The binder covered a largely helical surface toward the C-terminal end of CsoR, a copper-sensing transcriptional repressor from Bacillota. That stretch mixes nonpolar side chains with acidic and basic ones.

Target sequence: MSDTDINTEESNESCPHCSGKHKARDAKEKRDLMNRLKRIEGQVRGVEGMLENDVYCTDILMQVSAITSALNSFNKVLLANHMRSCVADNIREGNDEIIDELVVTLQKLMK

Starting binder, a 77-residue minibinder: ESEEEEIAEIFARMARILLARNPGMSPEEREEIREFFELNAEWFFEEDGDDEEGRRLRRRWRRRIRRIRRFLRRRRQ

Structure prediction before any mutation:
């Protein structure tokens, strides 16, 4: 609703394997991710409206399928950004444990 | 120079590091690791759909994930 943009305070969150060499998401990447979430939020609100209007089940399910696809796309972008920053840095430093963590994450994304 | 190439290079480097850390691995295990990381790079740029190609890719991916997870846990000893 408000367009008080993505002016969230900086999180001091860091990757568990990025000791001292992490790079926070830059503002453009964060903005792109937030825009995707805003679009998904609108799609969810659309489903609320369909329920209020007693729309046929299959039409609602198709909209939910589109939301699921949008969330999957969001996950891929987020993970790609993670790979370009945190994963790349850890591999460069010889911290191969990041590979184990990445495999677990990929499994969770593709159930 | 594309994002796809950059991600593929990261996956290729990960595969090389894992293979170098495990020199006693069988030829079949080495090929499984290479194929896994190649499949993941391919997955990043495929649109998620209901066609047969996407379903086949996801099935292959799930099988390989289970094998790789078991392998990675074994080597932690």
């Amino acid at each position: 609703m408000s367009d008080t943009d993505i002016n969230t305070e900086e999180s001091n969150e860091s990757c568990p394997h990025c000791s001292g060499k992490h790079k926070a998401r830059d503002a453009k990447e964060k903005r792109d991710l937030m825009n995707r979430l805003k679009r998904i939020e609108g799609q969810v609100r659309g489903v609320e409206g369909m329920l209020e209007n007693d729309v046929y089940c299959t039409d609602i399910l198709m909209q939910v399928s589109a939301i699921t696809s949008a969330l999957n796309s969001f996950n891929k972008v987020l993970l790609a950004n993670h790979m370009r920053s945190c994963v790349a840095d850890n591999i460069r430093e010889g911290n191969d444990e990041i590979i184990d963590e990445l495999v677990v994450t990929l499994q969770k994304l593709m159930k | 120079e594309s994002e796809e190439e950059e991600i593929a290079e990261i996956f290729a480097r990960m595969a090389r590091i894992l293979l170098a850390r495990n020199p006693g691995m069988s030829p079949e295990e080495r090929e499984e690791i290479r194929e896994f990381f190649e499949l993941n790079a391919e997955w990043f740029f495929e649109e998620d759909g209901d066609d047969e190609e996407g379903r086949r890719l996801r099935r292959r991916w799930r099988r390989r994930i289970r094998r790789i997870r078991r392998f990675l846990r074994r080597r932690r000893q």

All structures and outcomes here came from prediction, not measurement, and real binding may differ. Each variant was compared with the reference, the best design up to that point. The first reference, the starting binder, could not be placed on the target with confidence.

## Variant 1: L72M

Applied to the reference, L72M was predicted to be binding-neutral. Neither leucine nor methionine at this site in the binder's third helix gave a reliable pose, so there were no contacts to compare. The edit was dropped.

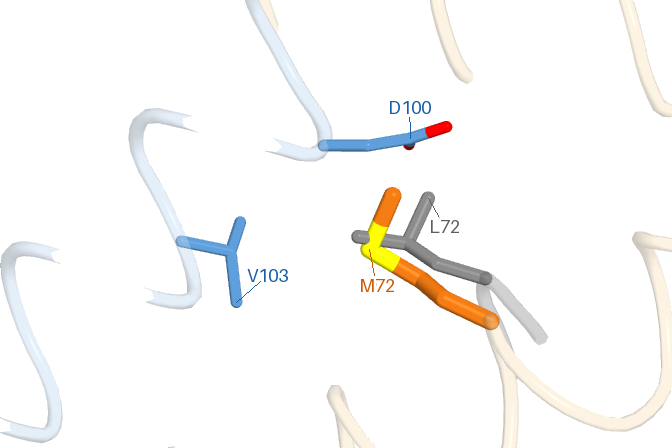
L72M with target D100 and V103; close-ups show the old side chain in gray, the new one in orange and target residues in blue. Here and below, any dashes link polar atoms that lie close in one sampled model; the description keeps to bonds found in a majority of the models.

## Variant 2: F11M

With F11M introduced, predicted affinity rose. A credible complex emerged, with M11 in the binder's first helix resting against target M83. A flexible methionine may have fitted where a rigid ring could not. This became the reference.

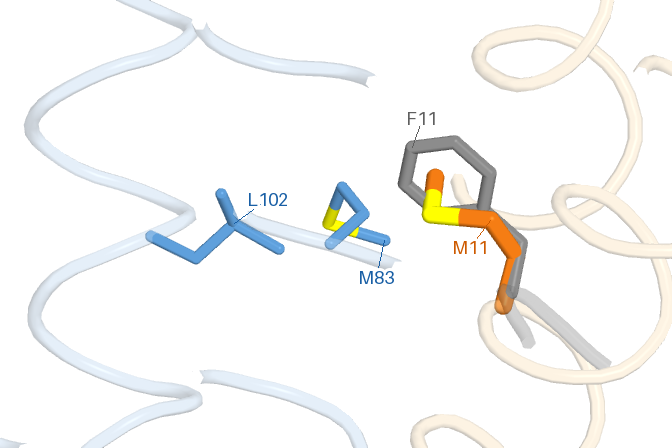
F11M with target M83 and L102.

## Variant 3: I10V, F44E

For I10V with F44E, the computed effect on binding was strongly unfavorable, and the pose became uncertain. Binder I10 had touched target M83, while F44, in the second helix, had covered L79, A80 and M83. Putting a carboxylate on that nonpolar patch seemed the likelier problem, though the shorter valine may have contributed. Both were discarded.

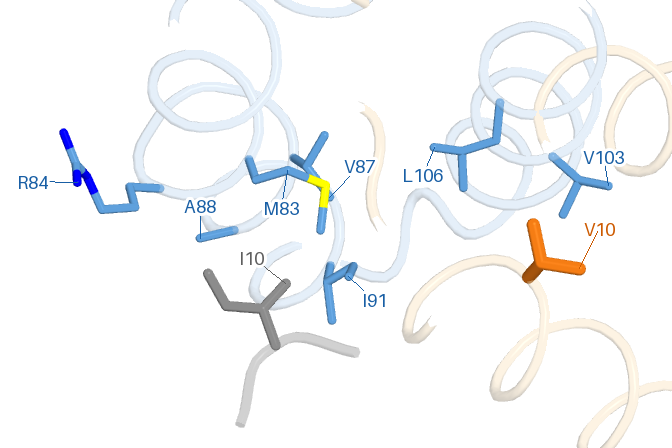
I10V, overlaid on the earlier pose, with target residues including M83, R84 and V87.

## Variant 4: I17A, I65L

Together, I17A and I65L were predicted to disfavor binding. In the first helix, I17 had lain against target I91, D96 and I99; alanine only grazed the last two. In the third, L65 added target V103 and L106 to the existing Q107 contact. Thinner packing along the first helix, which also lost its I7 and R13 contacts, may have outweighed that gain. Neither was kept.

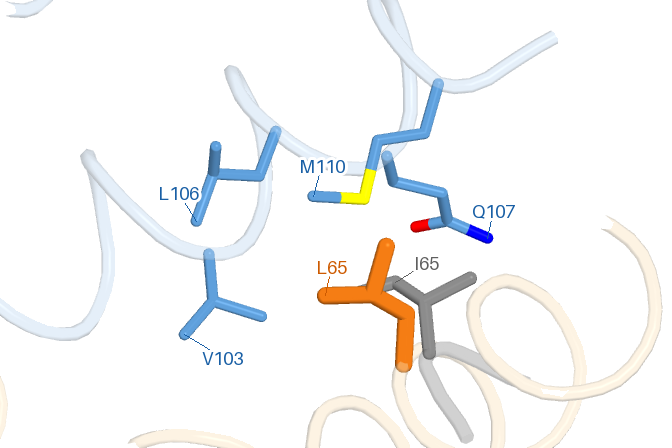
I65L with target V103, L106, Q107 and M110.

## Variant 5: I33S

With I33S in place, modelled affinity fell and the pose was no longer reliable. I33, in the second helix, had made no consistent target contact, so the interface offered no explanation. Perhaps a small polar residue weakened the binder's own core. Isoleucine stayed.

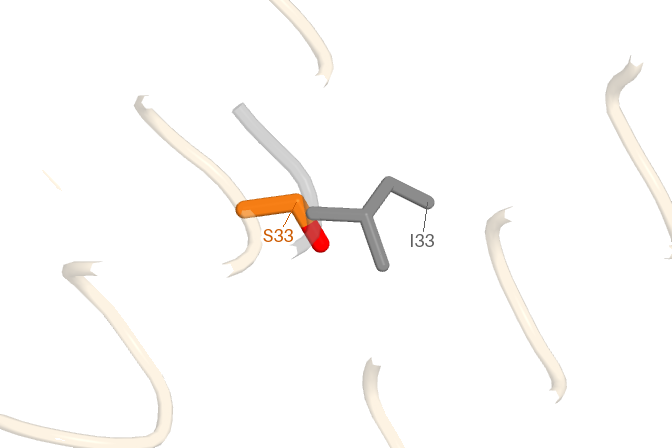
I33S, with no target residue near enough to draw.

## Variant 6: N40S, R69L, L72M

The expected effect of N40S, R69L and L72M on binding was favorable. In the second helix, position 40 traded target M110 for a light touch on L106. In the third, L69 gave up arginine's hydrogen bond to target Q107 and only brushed V103 and Q107, while M72 reached D100 as well as V103. Binder W61 gained L106 and Q107, suggesting that the helices had resettled. No single edit could be credited, and all three were carried forward.

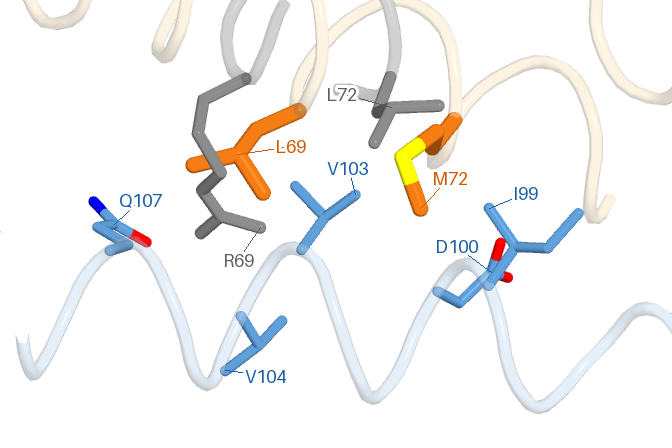
R69L and L72M with target residues including D100, V103 and Q107.

## Variant 7: M14A, F44M

Applied together, M14A and F44M favored binding in the prediction. In the first helix, M14 had touched target M83, I91, I99 and L102, and alanine kept only I99. M44, however, added M83 to L79 and A80, while binder I7 gained R84, and M11 and F36 gained L106. Less bulk may have let neighboring side chains seat better. Both edits joined the reference.

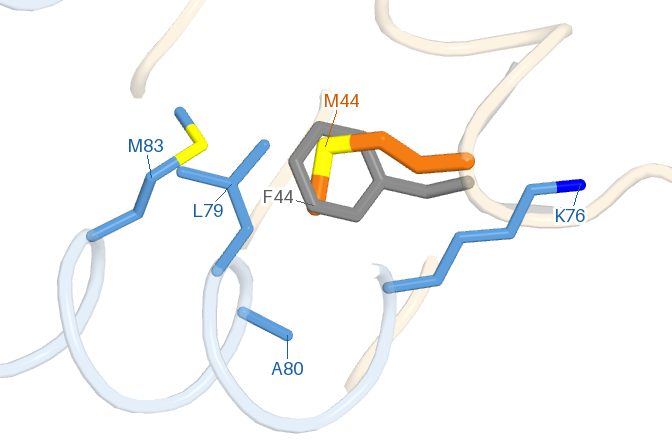
F44M with target K76, L79, A80 and M83.

## Variant 8: R13N, A14L, F37H

With R13N, A14L and F37H introduced, computed affinity dropped sharply and no dependable pose remained. These binder positions had contacted target I91, I99 and V103, respectively. Polar replacements at 13 and 37 may have suited those nonpolar partners poorly. Leucine could have crowded position 14, although methionine had been accommodated there earlier. The set was rejected.

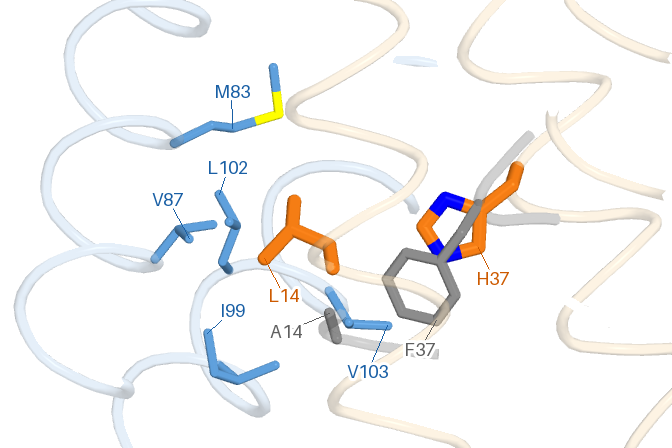
A14L and F37H with target residues including I99, L102 and V103.

## Variant 9: E3S, F37L

For E3S with F37L, the predicted effect on binding was unfavorable. Near the binder's N-terminus, a salt bridge to target R84 became a simple hydrogen bond. In the second helix, leucine lost the ring's contact with V103 and scarcely reached L106. The salt bridge from binder R75 to target D100 also disappeared. Either edit could have been responsible, and neither was retained.

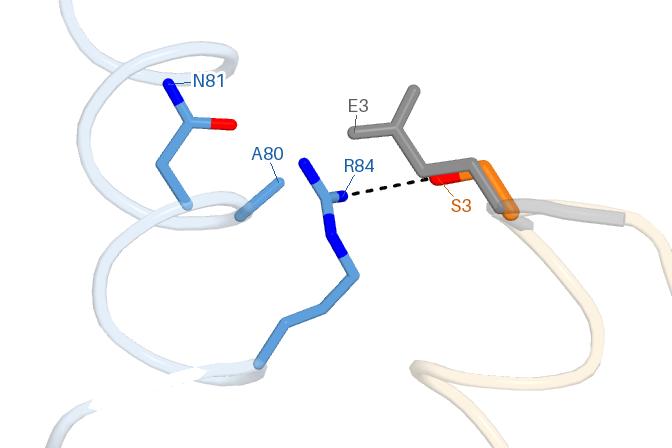
E3S with target A80, N81 and R84.

## Variant 10: E6N, R21N, R62E

In combination, E6N, R21N and R62E were computed to disfavor binding. In the first helix, N6 lost target R84, and N21 replaced a salt bridge to D96 with a hydrogen bond. In the third, R62 had touched M110 and hydrogen-bonded to the K111 backbone; glutamate did neither, and might have been repelled by the terminal carboxylate. The reference stood.

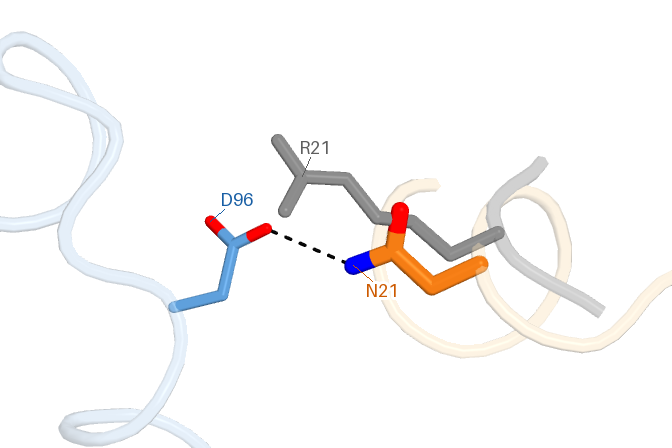
R21N with target D96.

## Variant 11: R13K

With R13K introduced, predicted affinity held steady. Lysine lay against target I91 as arginine had, suggesting that a long aliphatic stem served this first-helix contact with either basic tip. Arginine was retained.

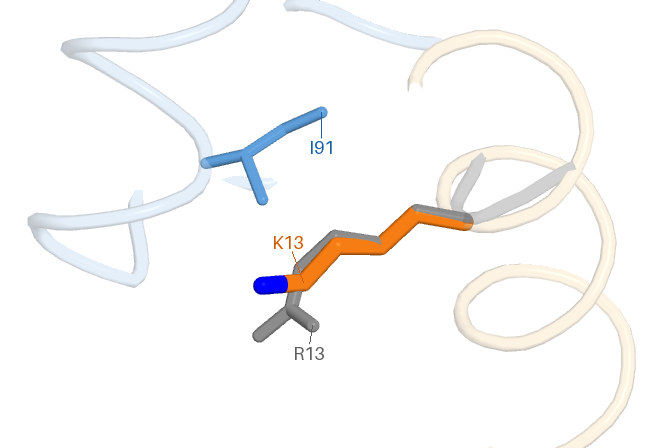
R13K with target I91.

## Variant 12: I17V, E46M

The modelled effect of I17V with E46M on binding was favorable. V17 kept target D96 and I99 but lost I91, as did binder R13. Loop residue 46 kept its backbone hydrogen bond to target K76. Binder W61 regained Q107, while R75 lost its salt bridge to D100. These shifts did not clearly explain the gain, but both edits were carried forward.

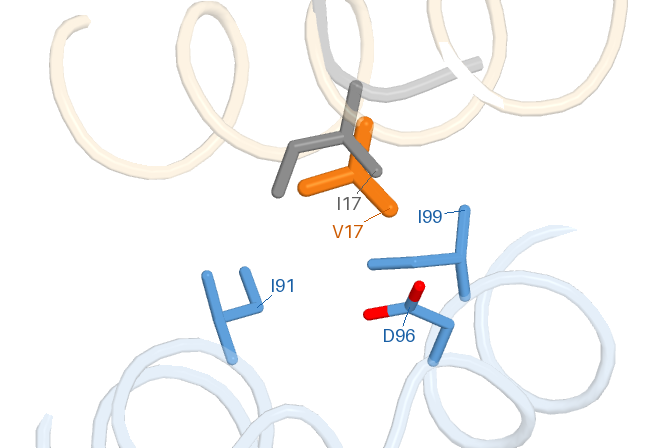
I17V with target I91, D96 and I99.

## Variant 13: L57H, I65L, I68V

Applied to the reference, L57H, I65L and I68V were expected to favor binding. All lay in the third helix. Position 57 lost a marginal contact with target M110, but L65 added M110 to Q107, and V68 met V103 more fully than isoleucine had. Binder R62 gained M110, while W43 lost it and W61 lost Q107. A snugger fit of this helix was a plausible cause, and the variant became the reference. I65L had now appeared on both sides of the ledger, pointing to I17A or the changed surroundings as the reason for its earlier showing.

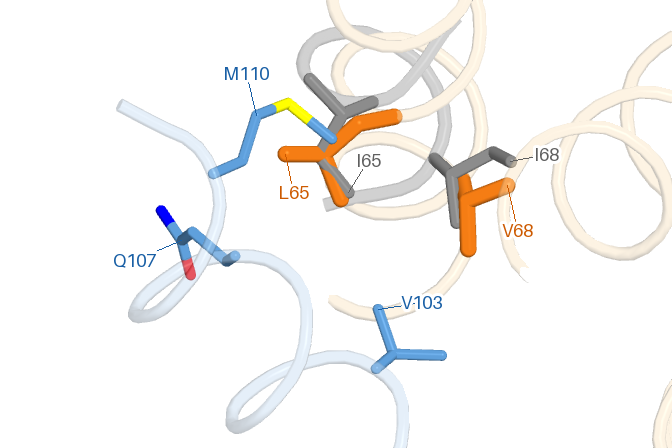
I65L and I68V with target V103, Q107 and M110.

## Variant 14: M25L, G54A

With M25L and G54A in place, computed affinity was essentially unchanged. Neither the binder's loop position 25 nor position 54 in its third helix engaged the target, before or after. The edits were left behind.

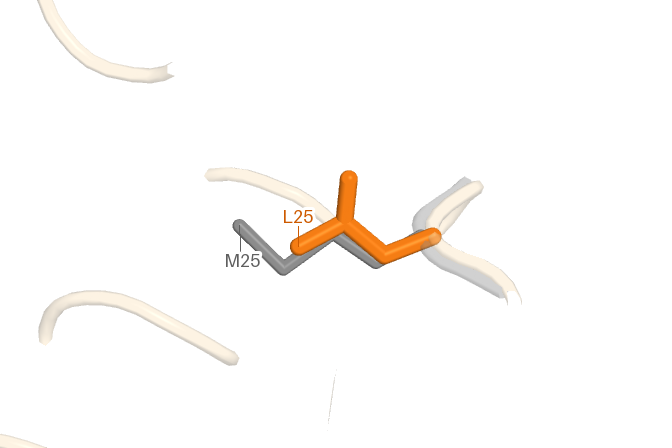
M25L, with no target residue within drawing range.

## Variant 15: E4R, R67M, F71I

For E4R, R67M and F71I, the predicted effect on binding was negligible. Position 4 in the first helix and positions 67 and 71 in the third had no lasting target contacts, which probably explained their tolerance. None was adopted.

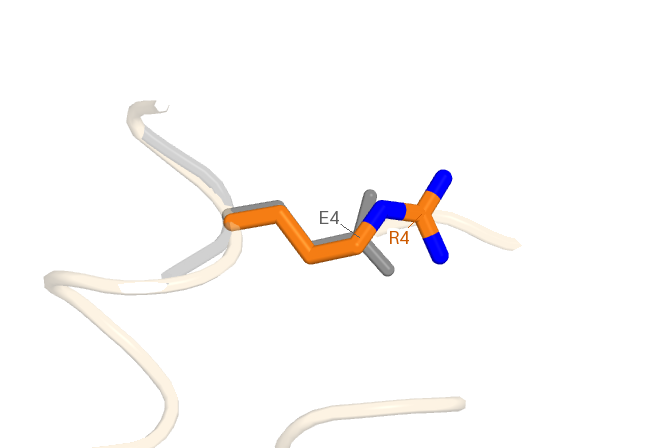
E4R, with no target residue close enough to show.

## Variant 16: E6R, R67M, F71I

Together, E6R, R67M and F71I were binding-neutral in the prediction. Positions 67 and 71 again stayed clear of the target, though binder L69 lost Q107. R6 lay against target R84 just as glutamate had, so this contact apparently did not require an opposite charge. The reference was unchanged.

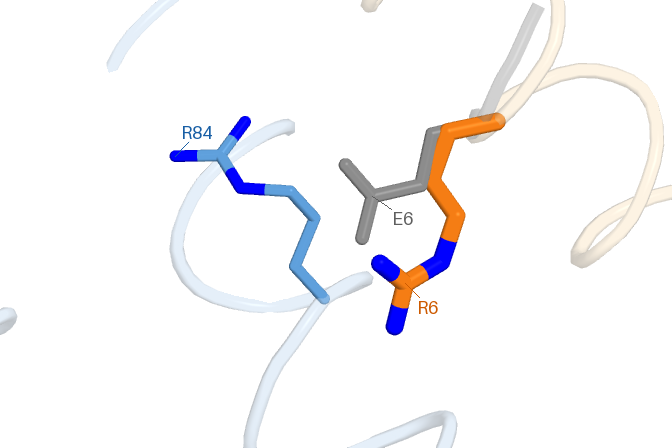
E6R with target R84.

## The final design

The best design overall was variant 13, which carried F11M, M14A, I17V, N40S, F44M, E46M, L57H, I65L, I68V, R69L and L72M. It had a confidently modelled interface and far better predicted binding than the starting binder.

Final sequence: ESEEEEIAEIMARAARVLLARNPGMSPEEREEIREFFELSAEWMFMEDGDDEEGRRHRRRWRRRLRRVLRFMRRRRQ

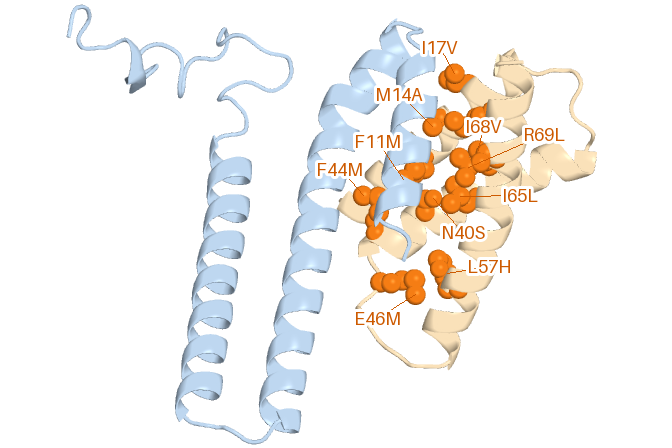
The final complex, with the target in pale blue, the binder in pale orange and side chains that differ from the start as orange spheres.

## What the target wanted

The predictions favored nonpolar side chains of well-matched size across a nonpolar face. Binder I7, I10, M11 and M44 covered the patch of target L79, A80 and M83, and the small A14 and V17 met I99. F36, F37, V68 and M72 gathered around target V103, with the small S40 beside L106. W43, W61, L65 and L69 covered the stretch from target L106 to M110. Only methionine at 11 was shown to improve predicted binding on its own; the other gains came in groups.

Around the edges, the favored designs kept an acid at binder position 3 for target R84, and arginines at 21 and 62 for D96 and the C-terminus. Binder D48 formed a salt bridge with target K76 and hydrogen bonds with S69 and N72. Position 13 accepted either long basic residue, although R13 ended up near the like charge of target R92.

The predictions argued against serine at 33 and, less certainly because the edits came in groups, against a charge at 44, loss of the phenylalanine at 37, alanine at 17, and removal of the charged residues at 3, 21 and 62. They favored keeping the nonpolar center well fitted and its charged rim intact.